# Mutating a nanobody at its interface with HPr

A glutamate in a loop stands out in a site otherwise built from strand residues and a helical aspartate. The site belongs to the phosphocarrier protein HPr of the *Thermosulfurimonas* phosphotransferase system, here the target of a 126-residue nanobody. All complexes described are computed models, and every binding outcome is a prediction drawn from them.

Target sequence: MKIEEEIEIKGRLGLHARPAAKLAKALNGLKAQVLIGRGEKLVDARSILDVLTLAASAGTRLRIVAEGEEAEKALNEIKRVLEAYA

Starting nanobody: EVQLLESGGGLVQAGDSLRLSCAASGRTSSIFLMGWFRQAPGKEREFVAAIIWRVRVTYYADSVKGRFTISRDNAKNTVYLQMNSLKPEDTAIYYCAADGRRIVLGPRDPDDYDYWGQGTQVTVSS

Folding the sequences together gives this model.
Amino acid sequence: MKIEEEIEIKGRLGLHARPAAKLAKALNGLKAQVLIGRGEKLVDARSILDVLTLAASAGTRLRIVAEGEEAEKALNEIKRVLEAYA
Amino acid sequence: EVQLLESGGGLVQAGDSLRLSCAASGRTSSIFLMGWFRQAPGKEREFVAAIIWRVRVTYYADSVKGRFTISRDNAKNTVYLQMNSLKPEDTAIYYCAADGRRIVLGPRDPDDYDYWGQGTQVTVSS
Repeated sequence: MKIEEEIEIKGRLGLHARPAAKLAKALNGLKAQVLIGRGEKLVDARSILDVLTLAASAGTRLRIVAEGEEAEKALNEIKRVLEAYA
Repeated sequence: EVQLLESGGGLVQAGDSLRLSCAASGRTSSIFLMGWFRQAPGKEREFVAAIIWRVRVTYYADSVKGRFTISRDNAKNTVYLQMNSLKPEDTAIYYCAADGRRIVLGPRDPDDYDYWGQGTQVTVSS
């Protein structure tokens, strides 16, 4: 199963090191490949350093692609983490 | 080090189909993005299509959308380019390329690909 969704970054500090680390932790052990990016740039959502290269400030719309058995759960975890920093 | 070997090129008539294959060998675990570029005589190498290795995300040049399909077989470390409704302007040497940097920065930019095959000729006659 593949799910693709666009999510806006609302936290004032953007997608900085703390939410990036929380994303990697929340995805740990889930049976899905998860990419996150903007435009045509996509990175592994489990890679904190690669996520930081997105330079996603407040207002940035991010593309999320999840594929695998737990793709929906992975997407929900990403939404939960990003909402906590809104 | 990654090595790429293209196959499946040939001479066909306009309207025909061809399927190109690109087999990857060597340190293939580092491959993140694979793509196809083409170069006609006297022209610069241009982007055709690309696919992310682990997640089915594809990119296409506007000139080939709806006619060409890129796909992968991860068990064989092979990428395919199905070319339908071929036109004389599709005549070119087709090159397989791979990006080993584990991120997608510019799927359409040949400078963002680290490994290249030797190319396979596709000739489409009217």

Numbering is sequential along each chain and follows no antibody scheme. In the starting model, binder residues F32 in CDR1 and I52, V55 and V57 in CDR2 cover a hydrophobic patch formed by target L35, L42 and V65. Binder V104 in CDR3 hydrogen-bonds to target L42, backbone to backbone, while binder Y59, P107 and R108 gather around the target's loop glutamate, E40. Each mutant is made from, and compared with, the parent sequence, meaning the best design up to that point.

## Mutant 1: I103K, L105E, G106S and D111G

In CDR3, I103 rests against target V43 and D50, and L105 against target K41, while G106 and D111 have no steady partners. The combination is predicted to be helpful and becomes the parent sequence.

K103 keeps the V43 contact and adds a salt bridge to D50, E105 only grazes K41, and binder V55 gains contact with target E67. Lysine plausibly suits position 103 by offering a hydrocarbon stem to the valine and a charge to the aspartate, although its contribution is not isolated.

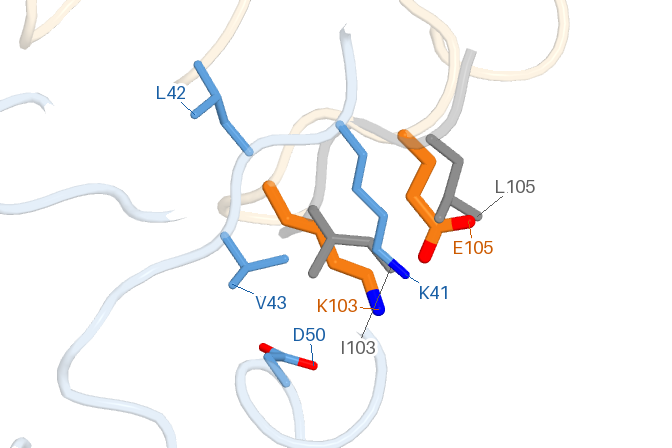
I103K and L105E beside target K41, L42, V43 and D50, with old side chains in gray, new ones in orange and target residues in blue. These views use one predicted model apiece and draw its polar contacts as dashes; the description keeps to bonds found in a majority of the models.

## Mutant 2: R56K and Y59L

In CDR2, R56 makes backbone hydrogen bonds with target K2 and E67, and Y59 lies against target E40 while hydrogen-bonding to its backbone. Replacing both is predicted to be harmful, so the parent sequence stays.

The mutant cannot be placed reliably on the target. Leucine lacks the tyrosine hydroxyl and probably forfeits its hydrogen bond, but R56K may share the blame.

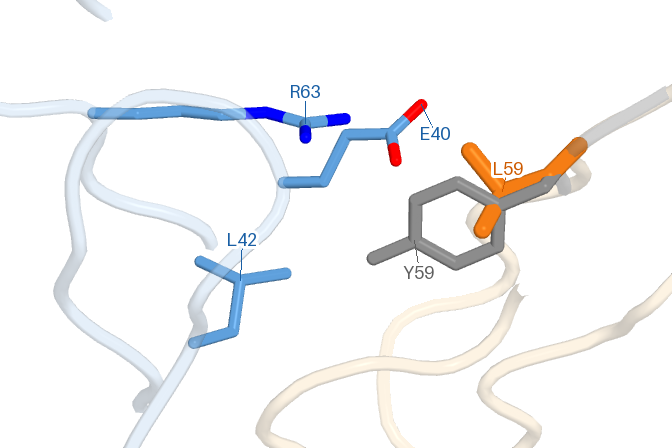
Y59L laid onto the parent's pose, near target E40, L42 and R63.

## Mutant 3: R102E and K103E

These mutations reverse the charges of R102, which has no lasting target contact, and K103, which meets target V43 and D50. The pair is predicted to be very harmful and is discarded.

No dependable complex emerges. A likely cause is that adjacent glutamates near D50 replace attraction with repulsion.

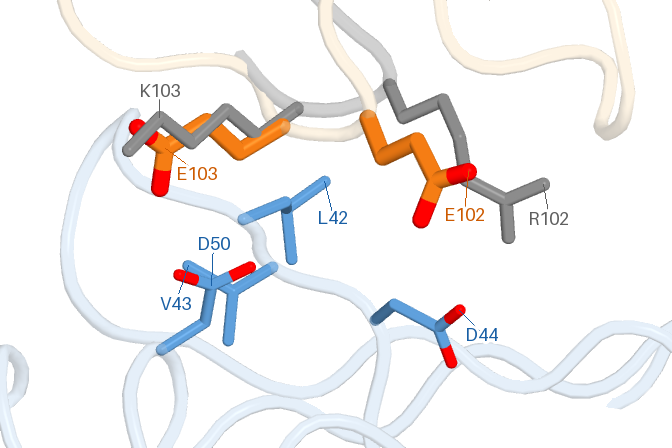
K103E and R102E with target L42, V43, D44 and D50.

## Mutant 4: V57F and R102N

Binder V57 sits on target L42 and V65, whereas R102 has no stable partner. Together the mutations are predicted to be helpful, and both are carried forward.

F57 retains the valine's contacts and extends to target E4 and R63, while N102 brushes target V43 and D44. The ring probably covers more of the strand surface, including the nonpolar stems of charged residues, though N102 may also contribute. In this new parent, binder E105 forms a salt bridge with target K41.

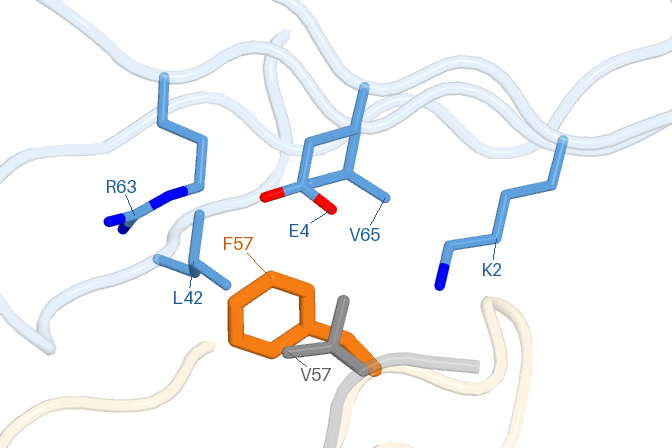
V57F among target K2, E4, L42, R63 and V65.

## Mutant 5: F57M, N102G, K103R and E105A

Binder F57 spans target E4, L42, R63 and V65, N102 skims V43 and D44, and K103 and E105 pair with target D50 and K41. This set is predicted to be severely harmful and is not kept.

The modeled pose is too uncertain to interpret. Alanine cannot form the K41 salt bridge and methionine lacks a flat ring, so several losses may add up.

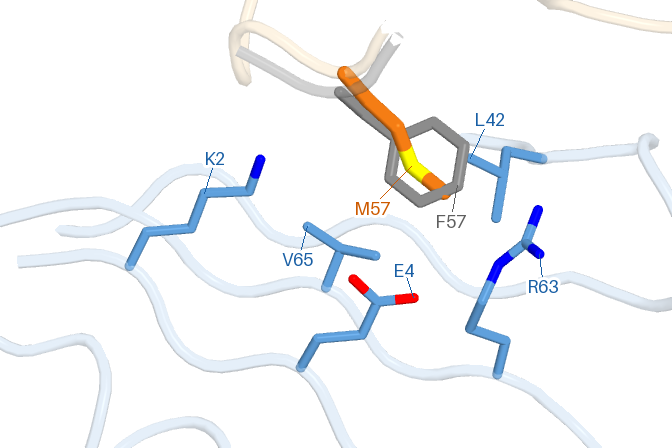
F57M with target K2, E4, L42, R63 and V65.

## Mutant 6: F57V, N102R, K103H and E105L

The same positions, with the same contacts, change again: 57, 102 and 105 return to their starting residues, and histidine replaces the lysine facing target D50. The predicted effect is harmful, leaving the parent sequence in place.

V57 reaches only target L42 and V65, R102 grazes D50, H103 makes faint contact with V43 and D50, and L105 leans on K41. Losing both salt bridges along with the ring's reach is a reasonable explanation.

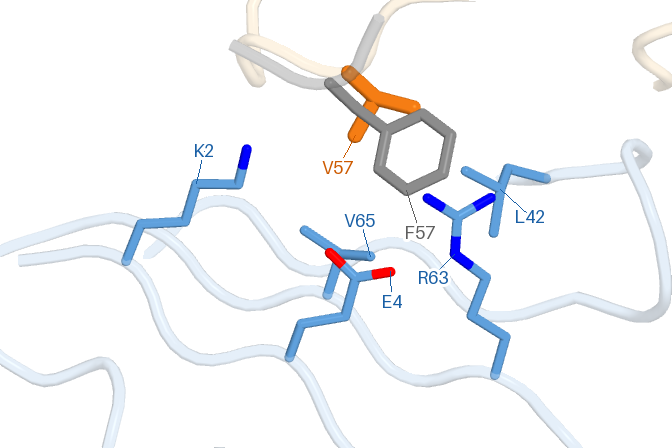
F57V facing target K2, E4, L42, R63 and V65.

## Mutant 7: F32L, F57Y, Y59N and E105Y

This mutant alters every CDR, where F32 touches target L35, F57 covers the surface around target L42, Y59 holds target E40 and E105 pairs with target K41. It is predicted to be strongly harmful and is dropped.

The model offers no trustworthy arrangement. Smaller side chains at 32 and 59 and the lost charge at 105 could each matter, so tyrosine at 57 cannot be judged separately.

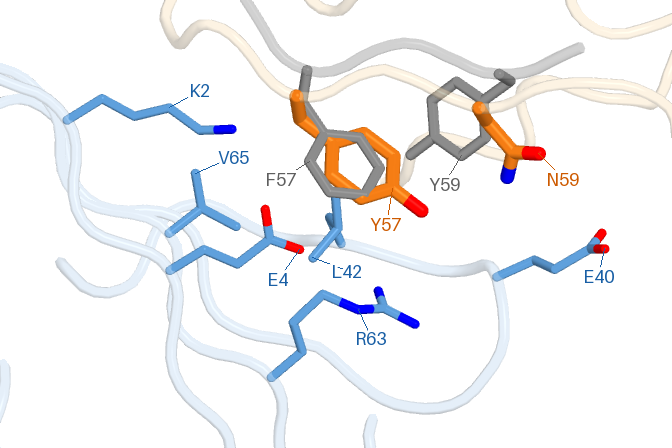
F57Y and Y59N near target E4, E40, L42, R63 and V65.

## Mutant 8: W53P and G100I

Neither W53 in CDR2 nor G100 in CDR3 touches the target consistently. Their replacement is predicted to be helpful, and the mutant becomes the parent sequence.

P53 and I100 also lack steady partners, so contacts do not explain the gain. Both restrict the backbone more than their predecessors and might steady the loops.

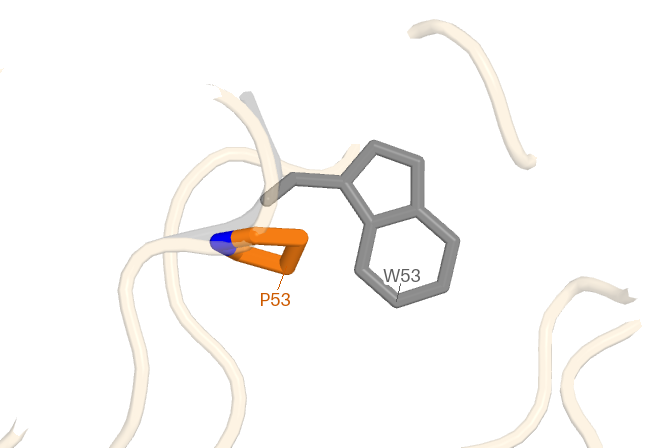
W53P, with no target residue close enough to be drawn.

## Mutant 9: V55I

Binder V55 nestles among target Q33, L35, V65 and E67. Enlarging it by one carbon is predicted to be harmful, and valine is retained.

I55 no longer meets Q33, and nearby binder I52 loses its contact with target L42. The space appears closely fitted to valine, with extra bulk disturbing the neighboring packing.

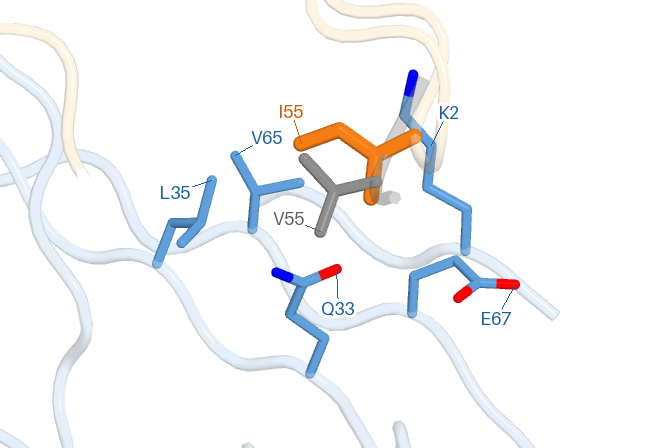
V55I among target K2, Q33, L35, V65 and E67.

## Mutant 10: R54K, F57A, N102S and E105D

In the current parent, R54 rests on target Q33, F57 spans target E4, L42, R63 and V65, N102 brushes target D44, and E105 pairs with target K41. The mutations are predicted to be very harmful together, and none is adopted.

K54 preserves the Q33 contact, D105 preserves the salt bridge, and S102 grazes target D50. Binder framework residue R72 even gains a salt bridge to target E67. A57, however, only skims target K2, L42 and R63, making the missing ring the leading suspect.

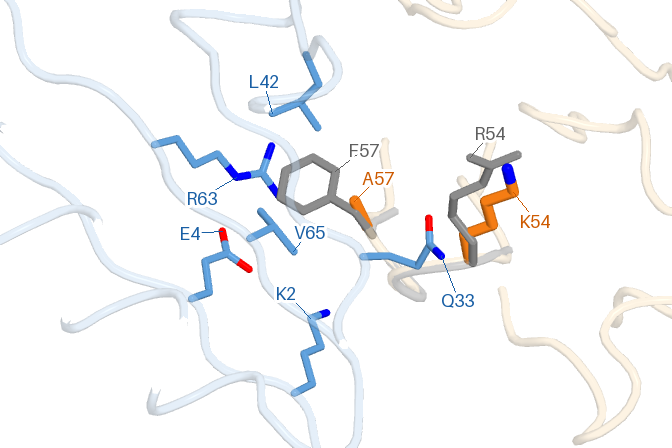
F57A and R54K with target E4, Q33, L42, R63 and V65.

## Mutant 11: I52L

Binder I52 lies against target L35 and L42. Exchanging it for its isomer is predicted to be severely harmful, so isoleucine stays.

No reliable pose is obtained. Because size and hydrophobicity hardly change, the position of the side-chain branch probably matters, either for fitting the target leucines or for shaping CDR2.

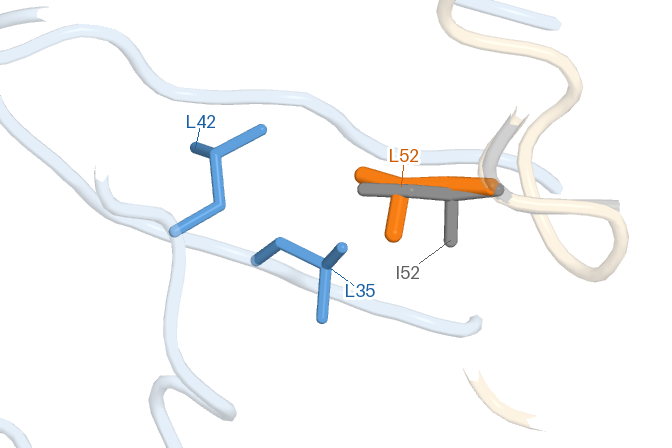
I52L superimposed on the parent's pose, beside target L35 and L42.

## Mutant 12: D99G

D99 in CDR3 makes no persistent contact with the target. Glycine here is predicted to be helpful and enters the parent sequence.

G99 has no steady partner either, but binder R72 gains a salt bridge to target E67. The benefit seems indirect, perhaps arising from a changed loop conformation or the removal of a negative charge.

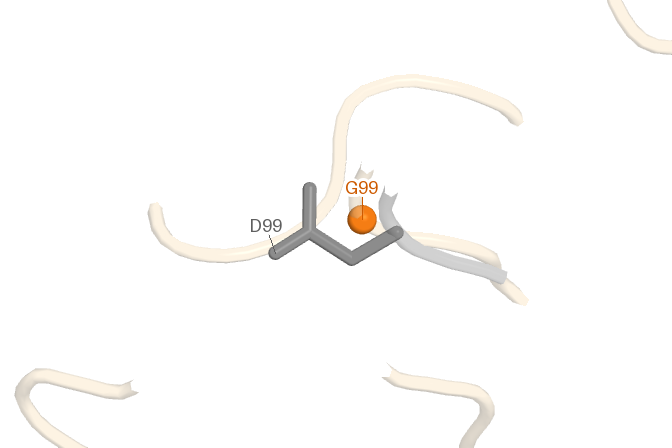
D99G, with no target residue near enough to show.

## Mutant 13: R54K and P107H

Binder R54 contacts target Q33, and P107 in CDR3 sits against target E40. A strongly harmful effect is predicted, and the parent sequence is unchanged.

The binding arrangement becomes uncertain. Since K54 can still reach Q33 in mutant 10, suspicion leans toward losing the rigid proline. Both mutants containing R54K fare poorly, however, so lysine is not cleared.

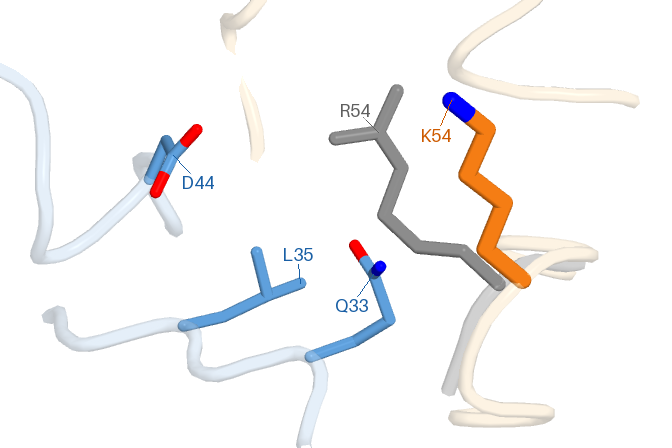
R54K laid onto the parent's pose, near target Q33, L35 and D44.

## Mutant 14: Y59D and R108M

Both binder residues press on target E40, with Y59 hydrogen-bonding to its backbone and R108 pairing with its charge. The double mutation, predicted to be very harmful, is set aside.

The model does not settle on a credible complex. Removing a positive partner while placing an acid nearby would be expected to make the binder inhospitable to E40.

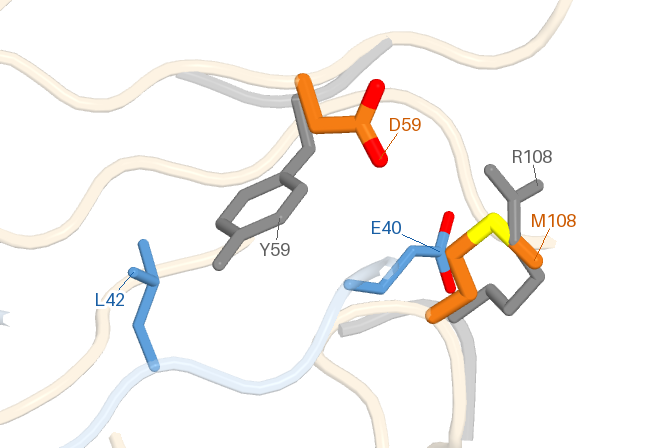
Y59D and R108M overlaid on the parent's pose, with target E40 and L42.

## Mutant 15: F32V and Y59G

The rings of binder F32 and Y59 cover target L35 and E40, respectively. Removing them is predicted to be highly harmful, and both remain in the parent sequence.

New contacts cannot be assigned with confidence. Lost packing and the missing tyrosine hydrogen bond are likely causes, though their shares are unknown.

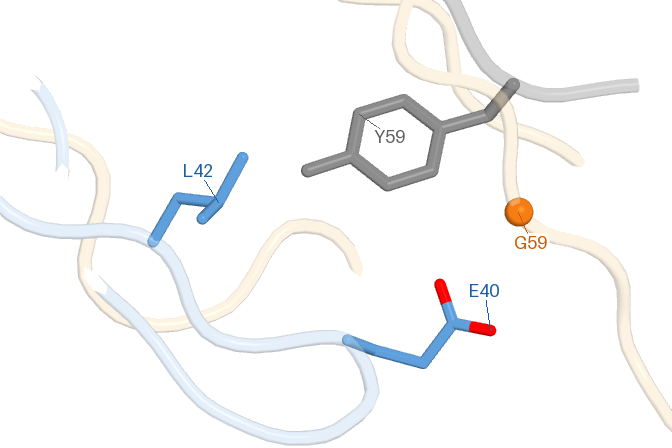
Y59G beside target E40 and L42.

## Mutant 16: R54P

R54 in CDR2 leans on target Q33. Proline at this position is predicted to be harmful and is not carried forward.

P54 still touches Q33, but the salt bridge between binder R72 and target E67 disappears. A second proline directly after P53 may distort the loop, and the lost positive charge could also count.

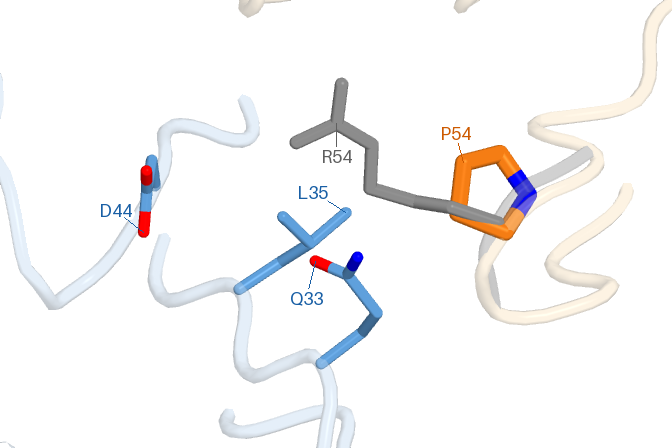
R54P with target Q33, L35 and D44.

## The resulting design

The best design overall is mutant 12, which carries W53P, V57F, D99G, G100I, R102N, I103K, L105E, G106S and D111G. Together these are predicted to be very helpful relative to the start, with moderate confidence in the modeled interface.

Final nanobody: EVQLLESGGGLVQAGDSLRLSCAASGRTSSIFLMGWFRQAPGKEREFVAAIIPRVRFTYYADSVKGRFTISRDNAKNTVYLQMNSLKPEDTAIYYCAAGIRNKVESPRDPGDYDYWGQGTQVTVSS

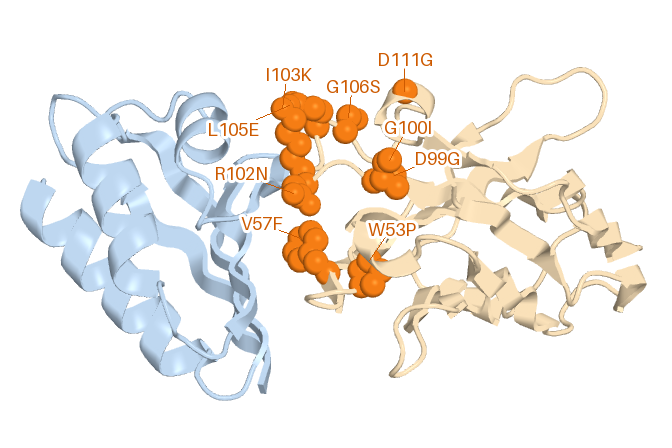
The final complex, with the target in pale blue, the binder in pale orange and side chains that differ from the start as orange spheres.

## What this target wants from a binder

The predictions favor a closely fitted hydrophobic cover for target L35, L42 and V65, supplied by binder F32, I52, V55 and a broad ring such as phenylalanine at 57. Around it they favor complementary charges: binder K103 for target D50, E105 for K41, R108 for E40, and R56 and R72 for E67. Binder Y59 and P107 complete the enclosure of E40, and V104 ties CDR3 to the target backbone. Residues without steady contacts matter too, with glycine favored at 99 and P53 and I100 favored as a pair.

The clearest changes to avoid are those tested alone, I52L, V55I and R54P, of which the first two show that even conservative exchanges can carry a predicted cost. With less certainty, because the evidence comes from combined mutations, the predictions also disfavor shrinking the aromatic residues at 32, 57 and 59, giving up the salt bridges at 103 and 105, and placing acidic side chains opposite target E40 or D50.